# Mutating an antibody against ribosomal protein uL14

The target is uL14, a protein of the large ribosomal subunit of Rickettsia bellii. Its site combines a hydrophobic patch, largely on strands, with charged loops.

Target sequence: MIQMQSILEVADNSGAKKVMCIKVLGGSHHMVAKLGDVIVVSIKEAIPGGKVKKGDVYKGVIVRTKTGVVRADGSTIKFDKNALVLLNKQDEPIGTRVFGPVTRELRAKKYVRIMSLAEEVL

Starting antibody Fv: VH: QVQLVQSGAEVKKPGASVKVSCKASGYTFTKHNIHWVRQAPGQGLEWIGYIIPYTGTTYYNQKFKNRVTMTRDTSTSTAYMELSRLRSEDTAVYYCAREGPTPSLRGSGFDIWGQGTTLTVSS VL: DIQMTQSPSSLSASVGDRVTITCKASQSLKLGRYNNLNWYQQKPGKAPKLLIYAASTLQSGVPSRFSGSGSGTDFTLTISPVQAEDFATYYCQQDGIDSSTFGAGTKLELK

Binder residues carry H: (heavy) or L: (light) and are numbered sequentially along each chain; target residues have no prefix. All structures and binding outcomes here are predictions, with no experimental measurements behind them. Each mutant is compared with the parent, the best design so far.

## 1. H:T55K

Problem: H:Thr55, in CDR-H2, packs against Asp91 and hydrogen-bonds to it. Does H:T55K make the antibody bind better?

Solution: No, predicted binding stays about the same, and the parent stands. Lysine reaches Tyr111 and Lys110, hydrogen-bonding to the latter's backbone, which may just offset leaving Asp91.

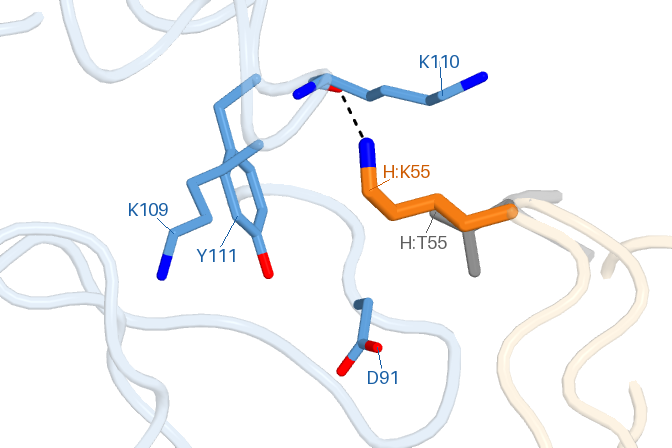
H:T55K beside Asp91, Lys110 and Tyr111, with the old side chain gray, the new one orange and target residues blue. The close-ups each come from a single predicted structure, whose polar contacts are dashed; some don't hold up in repeat predictions, and the text doesn't count them.

## 2. L:D98E

Problem: L:Asp98, in CDR-L3, forms a salt bridge with Lys23. After L:D98E, does the binder attach better?

Solution: Yes, it is predicted to attach better, and this mutant becomes the parent. Glutamate trades the bridge for packing against Leu25 and hydrogen bonds to the Gly26 and Gly27 backbone. Its extra methylene probably brings that loop within reach.

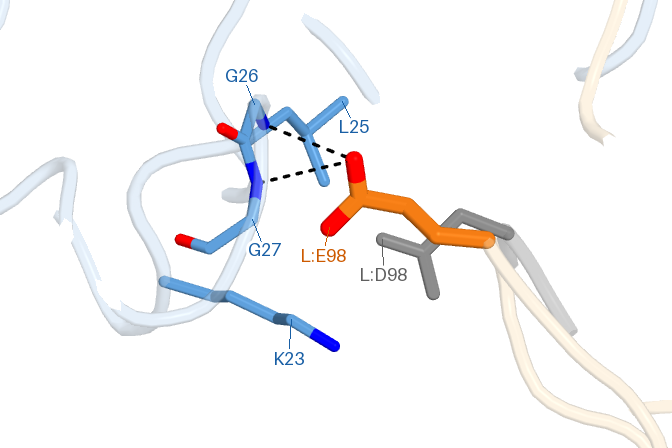
L:D98E with Lys23, Leu25, Gly26 and Gly27.

## 3. H:S108N

Problem: H:Ser108, in CDR-H3, hydrogen-bonds to Lys89. How does H:S108N change affinity?

Solution: Predicted affinity is essentially unchanged, so serine stays. Asparagine finds no steady partner, but gains elsewhere, including a salt bridge from L:Glu98 to Lys23, may compensate.

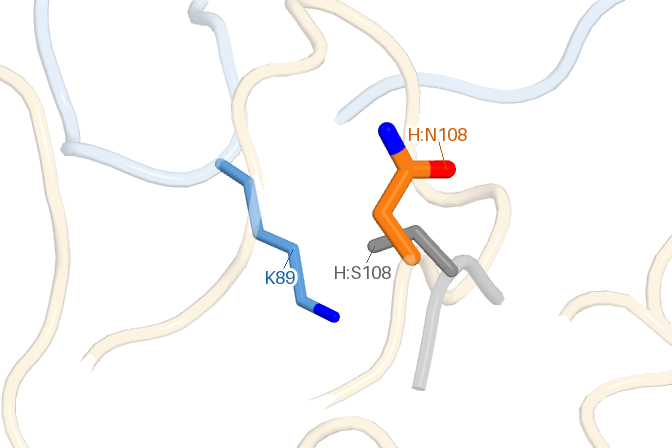
H:S108N with Lys89.

## 4. H:T55H

Problem: In this parent, H:Thr55 rests against Asp91. Is the H:T55H mutant a stronger binder?

Solution: No, it is expected to bind about as well and is set aside. Histidine keeps Asp91 and also touches Lys110, apparently to little benefit.

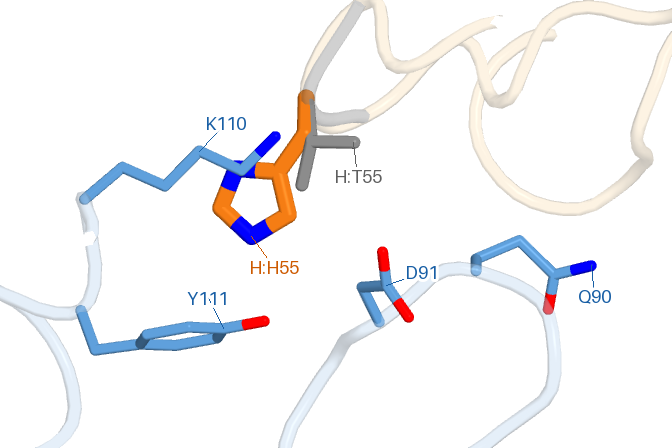
H:T55H with Gln90, Asp91, Lys110 and Tyr111.

## 5. L:Y34I

Problem: L:Tyr34, in CDR-L1, lies against Val57 and hydrogen-bonds to its backbone and to Asp56. Does L:Y34I make the binder stickier?

Solution: No, it is modelled as less sticky, so tyrosine stays. Isoleucine still touches Val57, but its side chain cannot hydrogen-bond. L:Arg33 also loses its salt bridge to Asp56, and L:Ile97 leaves Val40, so the cost may lie in this wider loosening.

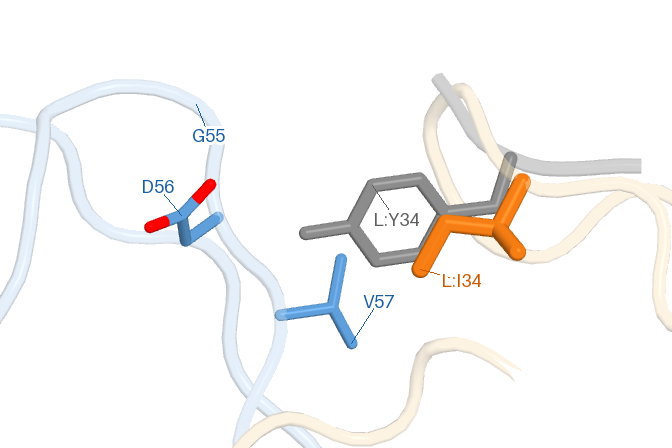
L:Y34I with Gly55, Asp56 and Val57.

## 6. L:L31V

Problem: L:Leu31, in CDR-L1, contacts the hydrophobic Ile22 and Val57. Does L:L31V improve binding?

Solution: No, computed binding stays about the same, and leucine is kept. The shorter valine loses Ile22 but retains Val57, which may be the more useful contact.

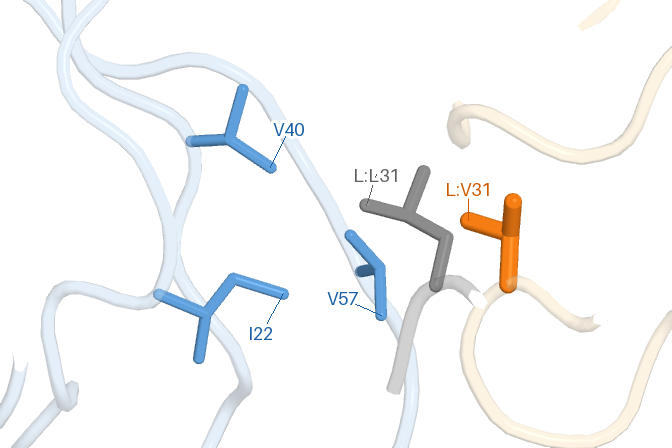
L:L31V with Ile22, Val40 and Val57.

## 7. H:L105W

Problem: H:Leu105, in CDR-H3, nestles among Val40, Val57, Tyr58, Lys59 and Lys89, with a backbone hydrogen bond to Val57. After H:L105W, does the binder attach better?

Solution: No, it is predicted to attach about as before, so leucine stays. Tryptophan keeps the backbone bond but packs only against Val57 and Lys89. A new salt bridge from H:Arg106 to Asp56 may offset the losses.

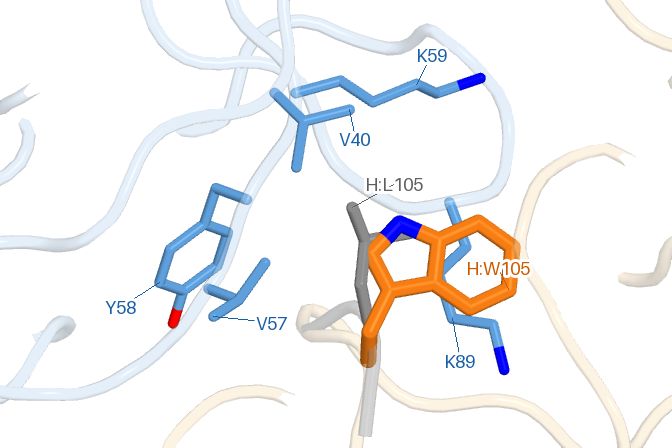
H:L105W with Val40, Val57, Tyr58, Lys59 and Lys89.

## 8. H:G100Q

Problem: H:Gly100, in CDR-H3, only grazes Lys89. How does H:G100Q change affinity?

Solution: It raises predicted affinity slightly, giving a new parent. Glutamine merely brushes Gln90, so the benefit may be indirect: salt bridges return between L:Asp95 and Lys89 and between light-chain position 98 and Lys23.

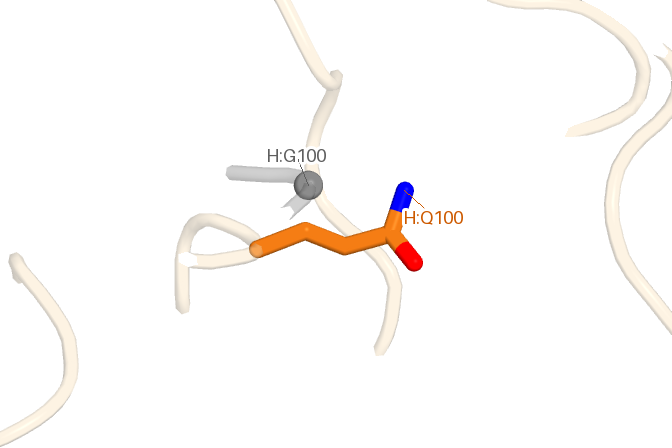
H:G100Q, with no target residue near enough to draw.

## 9. H:T102A

Problem: H:Thr102, in CDR-H3, lightly touches Asn88, Lys89 and Gln90. Is the H:T102A mutant a stronger binder?

Solution: No, it is expected to bind about as well, and the parent stands. Alanine settles against Lys89, their backbones hydrogen-bonded. L:Asp95 loses its bridge to that lysine, perhaps cancelling the gain.

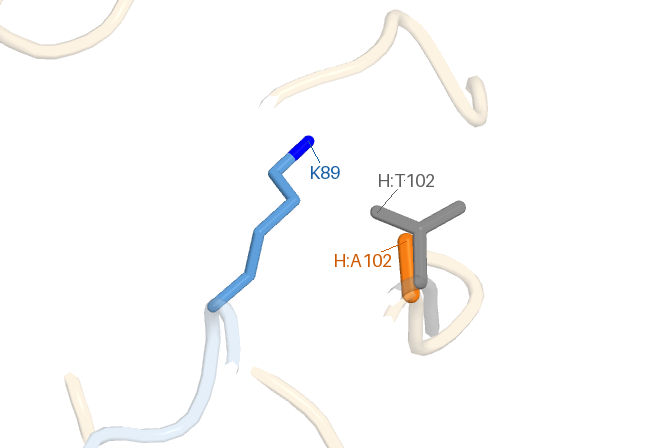
H:T102A with Lys89.

## 10. H:T102D/H:P103W

Problem: H:Thr102 skims the Lys89 loop, as does H:Pro103, which also brushes Tyr58 and Ile94. Does H:T102D/H:P103W make the binder stickier?

Solution: No, it is modelled as about equally sticky, and neither mutation is kept. Aspartate makes a backbone hydrogen bond with Lys89, and tryptophan lies against Lys51 and Ile94. H:Glu99 and H:Leu105 stop packing against Lys89, possibly evening the balance.

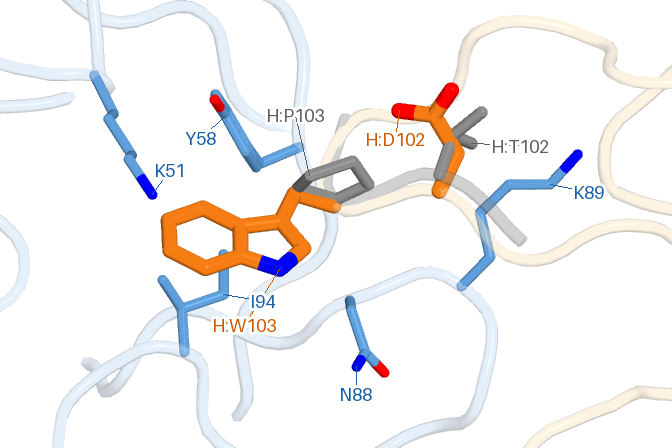
H:T102D/H:P103W with Lys51, Tyr58, Lys89 and Ile94.

## 11. H:Y54S

Problem: H:Tyr54, in CDR-H2, leans on Asp91 and Glu92. Does H:Y54S improve binding?

Solution: No, predicted binding stays about the same, and tyrosine remains. Serine instead hydrogen-bonds to the Gln90 backbone, suggesting that a small polar group can stand in for the ring.

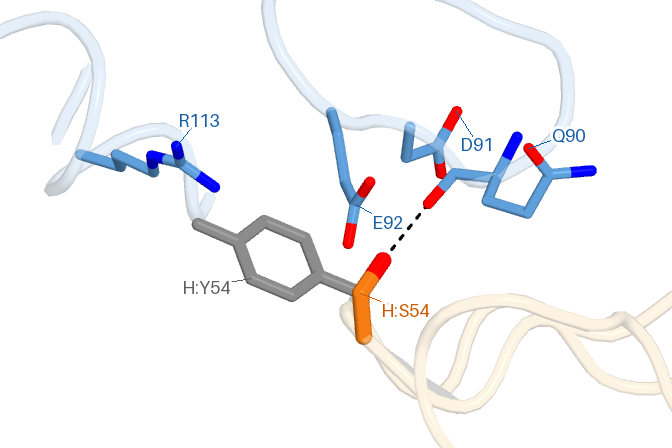
H:Y54S with Gln90, Asp91, Glu92 and Arg113.

## 12. H:E99D

Problem: H:Glu99, in CDR-H3, packs against Lys89 and forms a salt bridge with it. After H:E99D, does the binder attach better?

Solution: No, computed attachment is about as before, so glutamate stays. The shorter aspartate hardly reaches Lys89, but hydrogen bonds to it from H:Ser108 and the H:Arg106 backbone may fill in.

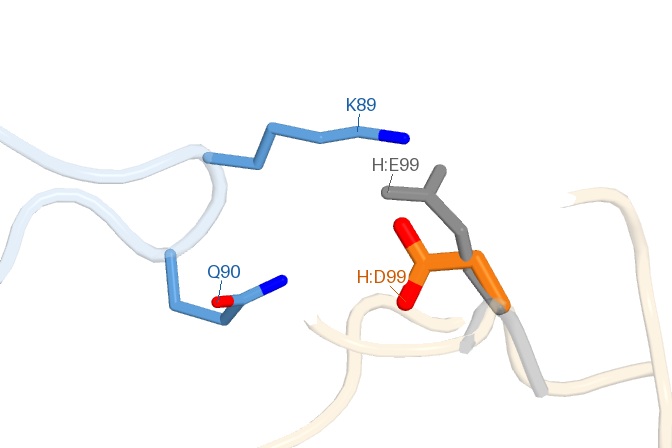
H:E99D with Lys89 and Gln90.

## 13. H:T55R

Problem: H:Thr55 touches and hydrogen-bonds to Asp91. How does H:T55R change affinity?

Solution: Predicted affinity is essentially unchanged, and threonine stays. Arginine forms a salt bridge with Asp91 and hydrogen-bonds to Tyr111 and the Lys109 backbone. As with lysine and histidine, extra reach seems to buy little.

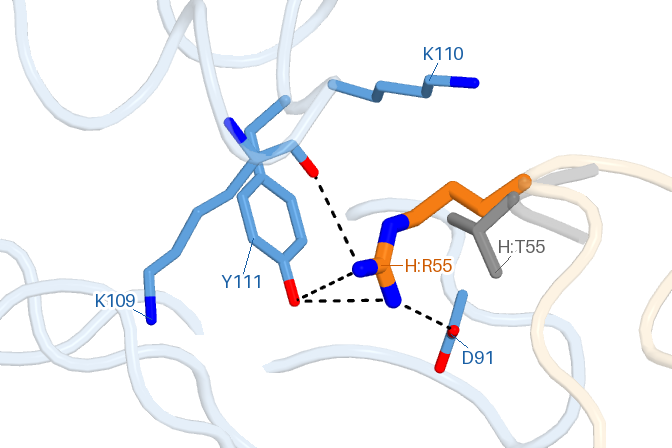
H:T55R with Asp91, Lys109 and Tyr111.

## 14. H:P101E

Problem: H:Pro101, in CDR-H3, scarcely contacts Gln90. Is the H:P101E mutant a stronger binder?

Solution: No, it is expected to bind about as well, so proline remains. Glutamate sits near the similarly charged Glu92; new packing of H:Thr102 against Lys89 may balance any repulsion.

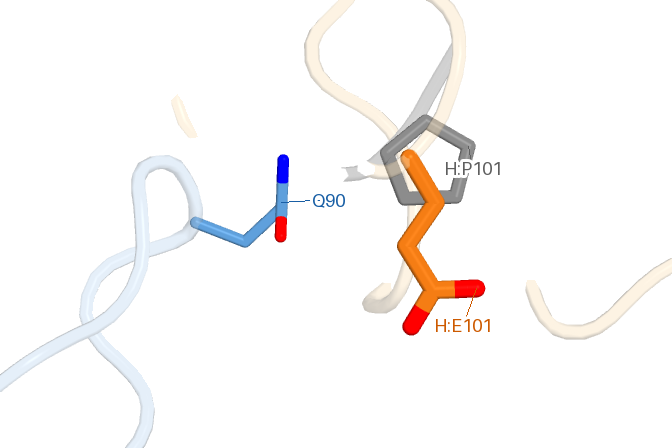
H:P101E with Gln90.

## 15. L:L31S

Problem: L:Leu31 now rests on Val57 alone. Does L:L31S make the binder stickier?

Solution: No, it is modelled as less sticky and is dropped. Serine hardly reaches Val57, and L:Glu98 loses its bond to Gly26. Since valine is tolerated, this position probably needs a hydrophobic side chain against Val57.

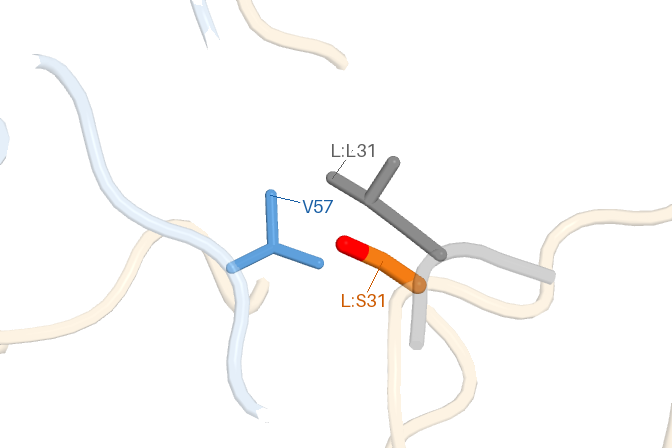
L:L31S with Val57.

## 16. H:P103E

Problem: H:Pro103 makes only glancing contact with Tyr58, Leu87, Asn88, Lys89 and Ile94. Does H:P103E improve binding?

Solution: Yes, predicted binding goes up slightly, and this mutant becomes the parent. Glutamate touches the same residues just as faintly, so its own contacts explain little. Removing proline may let the loop adjust, as the H:Arg106 backbone now hydrogen-bonds to Lys89.

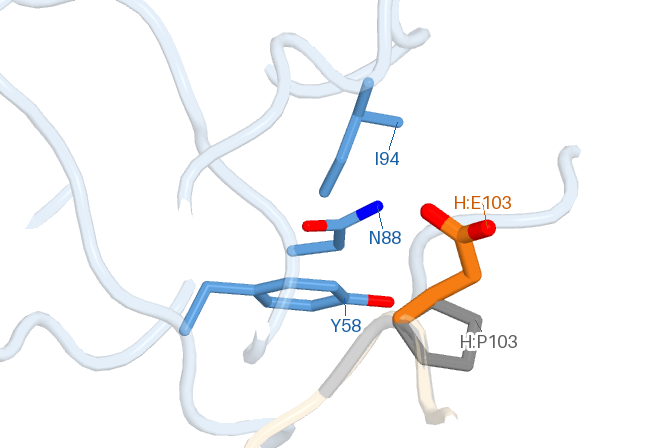
H:P103E with Tyr58, Asn88 and Ile94.

## 17. H:L105Y

Problem: H:Leu105 still sits among Val40, Val57, Tyr58, Lys59 and Lys89. After H:L105Y, does the binder attach better?

Solution: No, it is predicted to attach less well, so leucine stays. Tyrosine keeps the backbone bond to Val57 but loses Val40 and Tyr58, while L:Ile97 leaves Leu25. Tryptophan also loses Val40 and Tyr58, without penalty, so those losses alone do not explain the result.

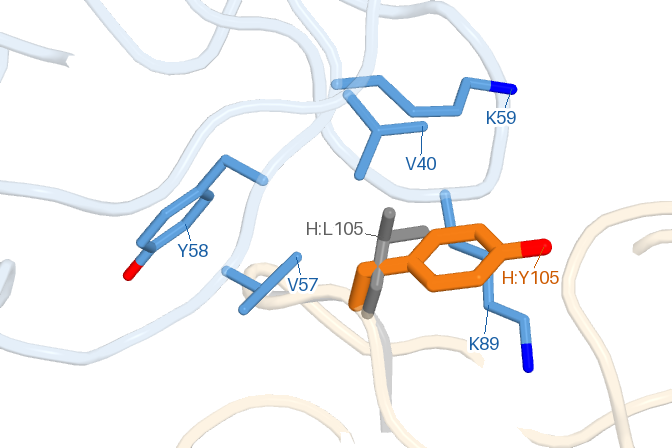
H:L105Y with Val40, Val57, Tyr58, Lys59 and Lys89.

## 18. H:T102A/L:D95E

Problem: H:Thr102 now shares a backbone hydrogen bond with Lys89, and L:Asp95, in CDR-L3, forms a salt bridge with that lysine. How does H:T102A/L:D95E change affinity?

Solution: It raises predicted affinity slightly, and both mutations are kept. Both interactions persist, alanine adds packing against Lys89, and H:Ser108 hydrogen-bonds to it, suggesting a closer fit around the lysine. H:T102A alone is neutral in an earlier parent and L:D95E is untested alone, so the credit stays with the pair.

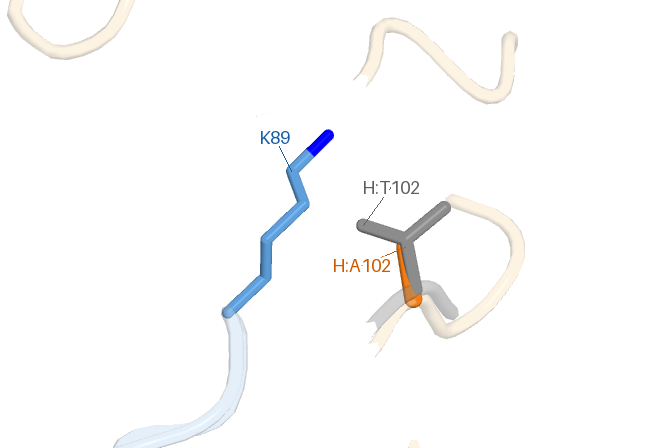
H:T102A with Lys89.

## The resulting design

The best design carries H:G100Q/H:T102A/H:P103E/L:D95E/L:D98E. It is predicted to bind far better than the starting antibody, and its interface is modelled with confidence.

Final sequence: VH: QVQLVQSGAEVKKPGASVKVSCKASGYTFTKHNIHWVRQAPGQGLEWIGYIIPYTGTTYYNQKFKNRVTMTRDTSTSTAYMELSRLRSEDTAVYYCAREQPAESLRGSGFDIWGQGTTLTVSS VL: DIQMTQSPSSLSASVGDRVTITCKASQSLKLGRYNNLNWYQQKPGKAPKLLIYAASTLQSGVPSRFSGSGSGTDFTLTISPVQAEDFATYYCQQEGIESSTFGAGTKLELK

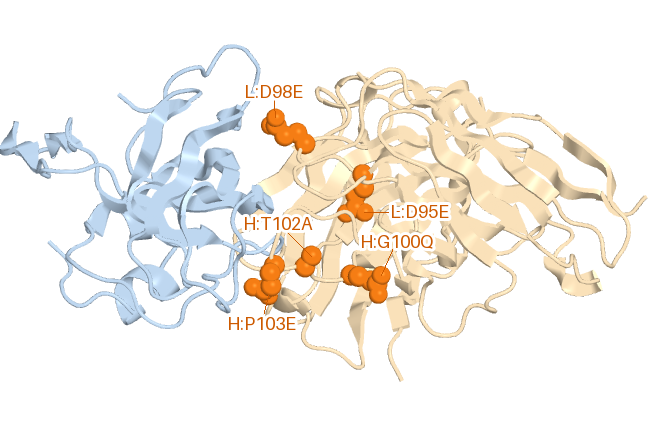
The whole final complex, with the target pale blue, the binder pale orange and the mutated side chains as orange spheres.

## What this target wants

The predictions favor surrounding Lys89, with acids at H:Glu99 and L:Glu95, a small side chain at H:Ala102, and hydrogen bonds from H:Asn33, H:Arg106 and H:Ser108. Individual contacts here seem exchangeable. H:Gln100 and H:Glu103 help slightly, probably indirectly.

They also favor aliphatic side chains on the hydrophobic patch: H:Leu105 against Val40 and Val57, L:Leu31 against Val57, and L:Ile97 against Leu25 and Val40. Nearby, L:Arg33 pairs with Asp56, and L:Glu98, the clearest single gain, supplies an acid long enough to reach the Gly26 backbone.

The predictions argue against serine in place of L:Leu31, tyrosine in place of H:Leu105, and isoleucine in place of L:Tyr34, although that tyrosine's own contacts come and go. Larger side chains in place of H:Thr55 reach new partners without improving predicted binding.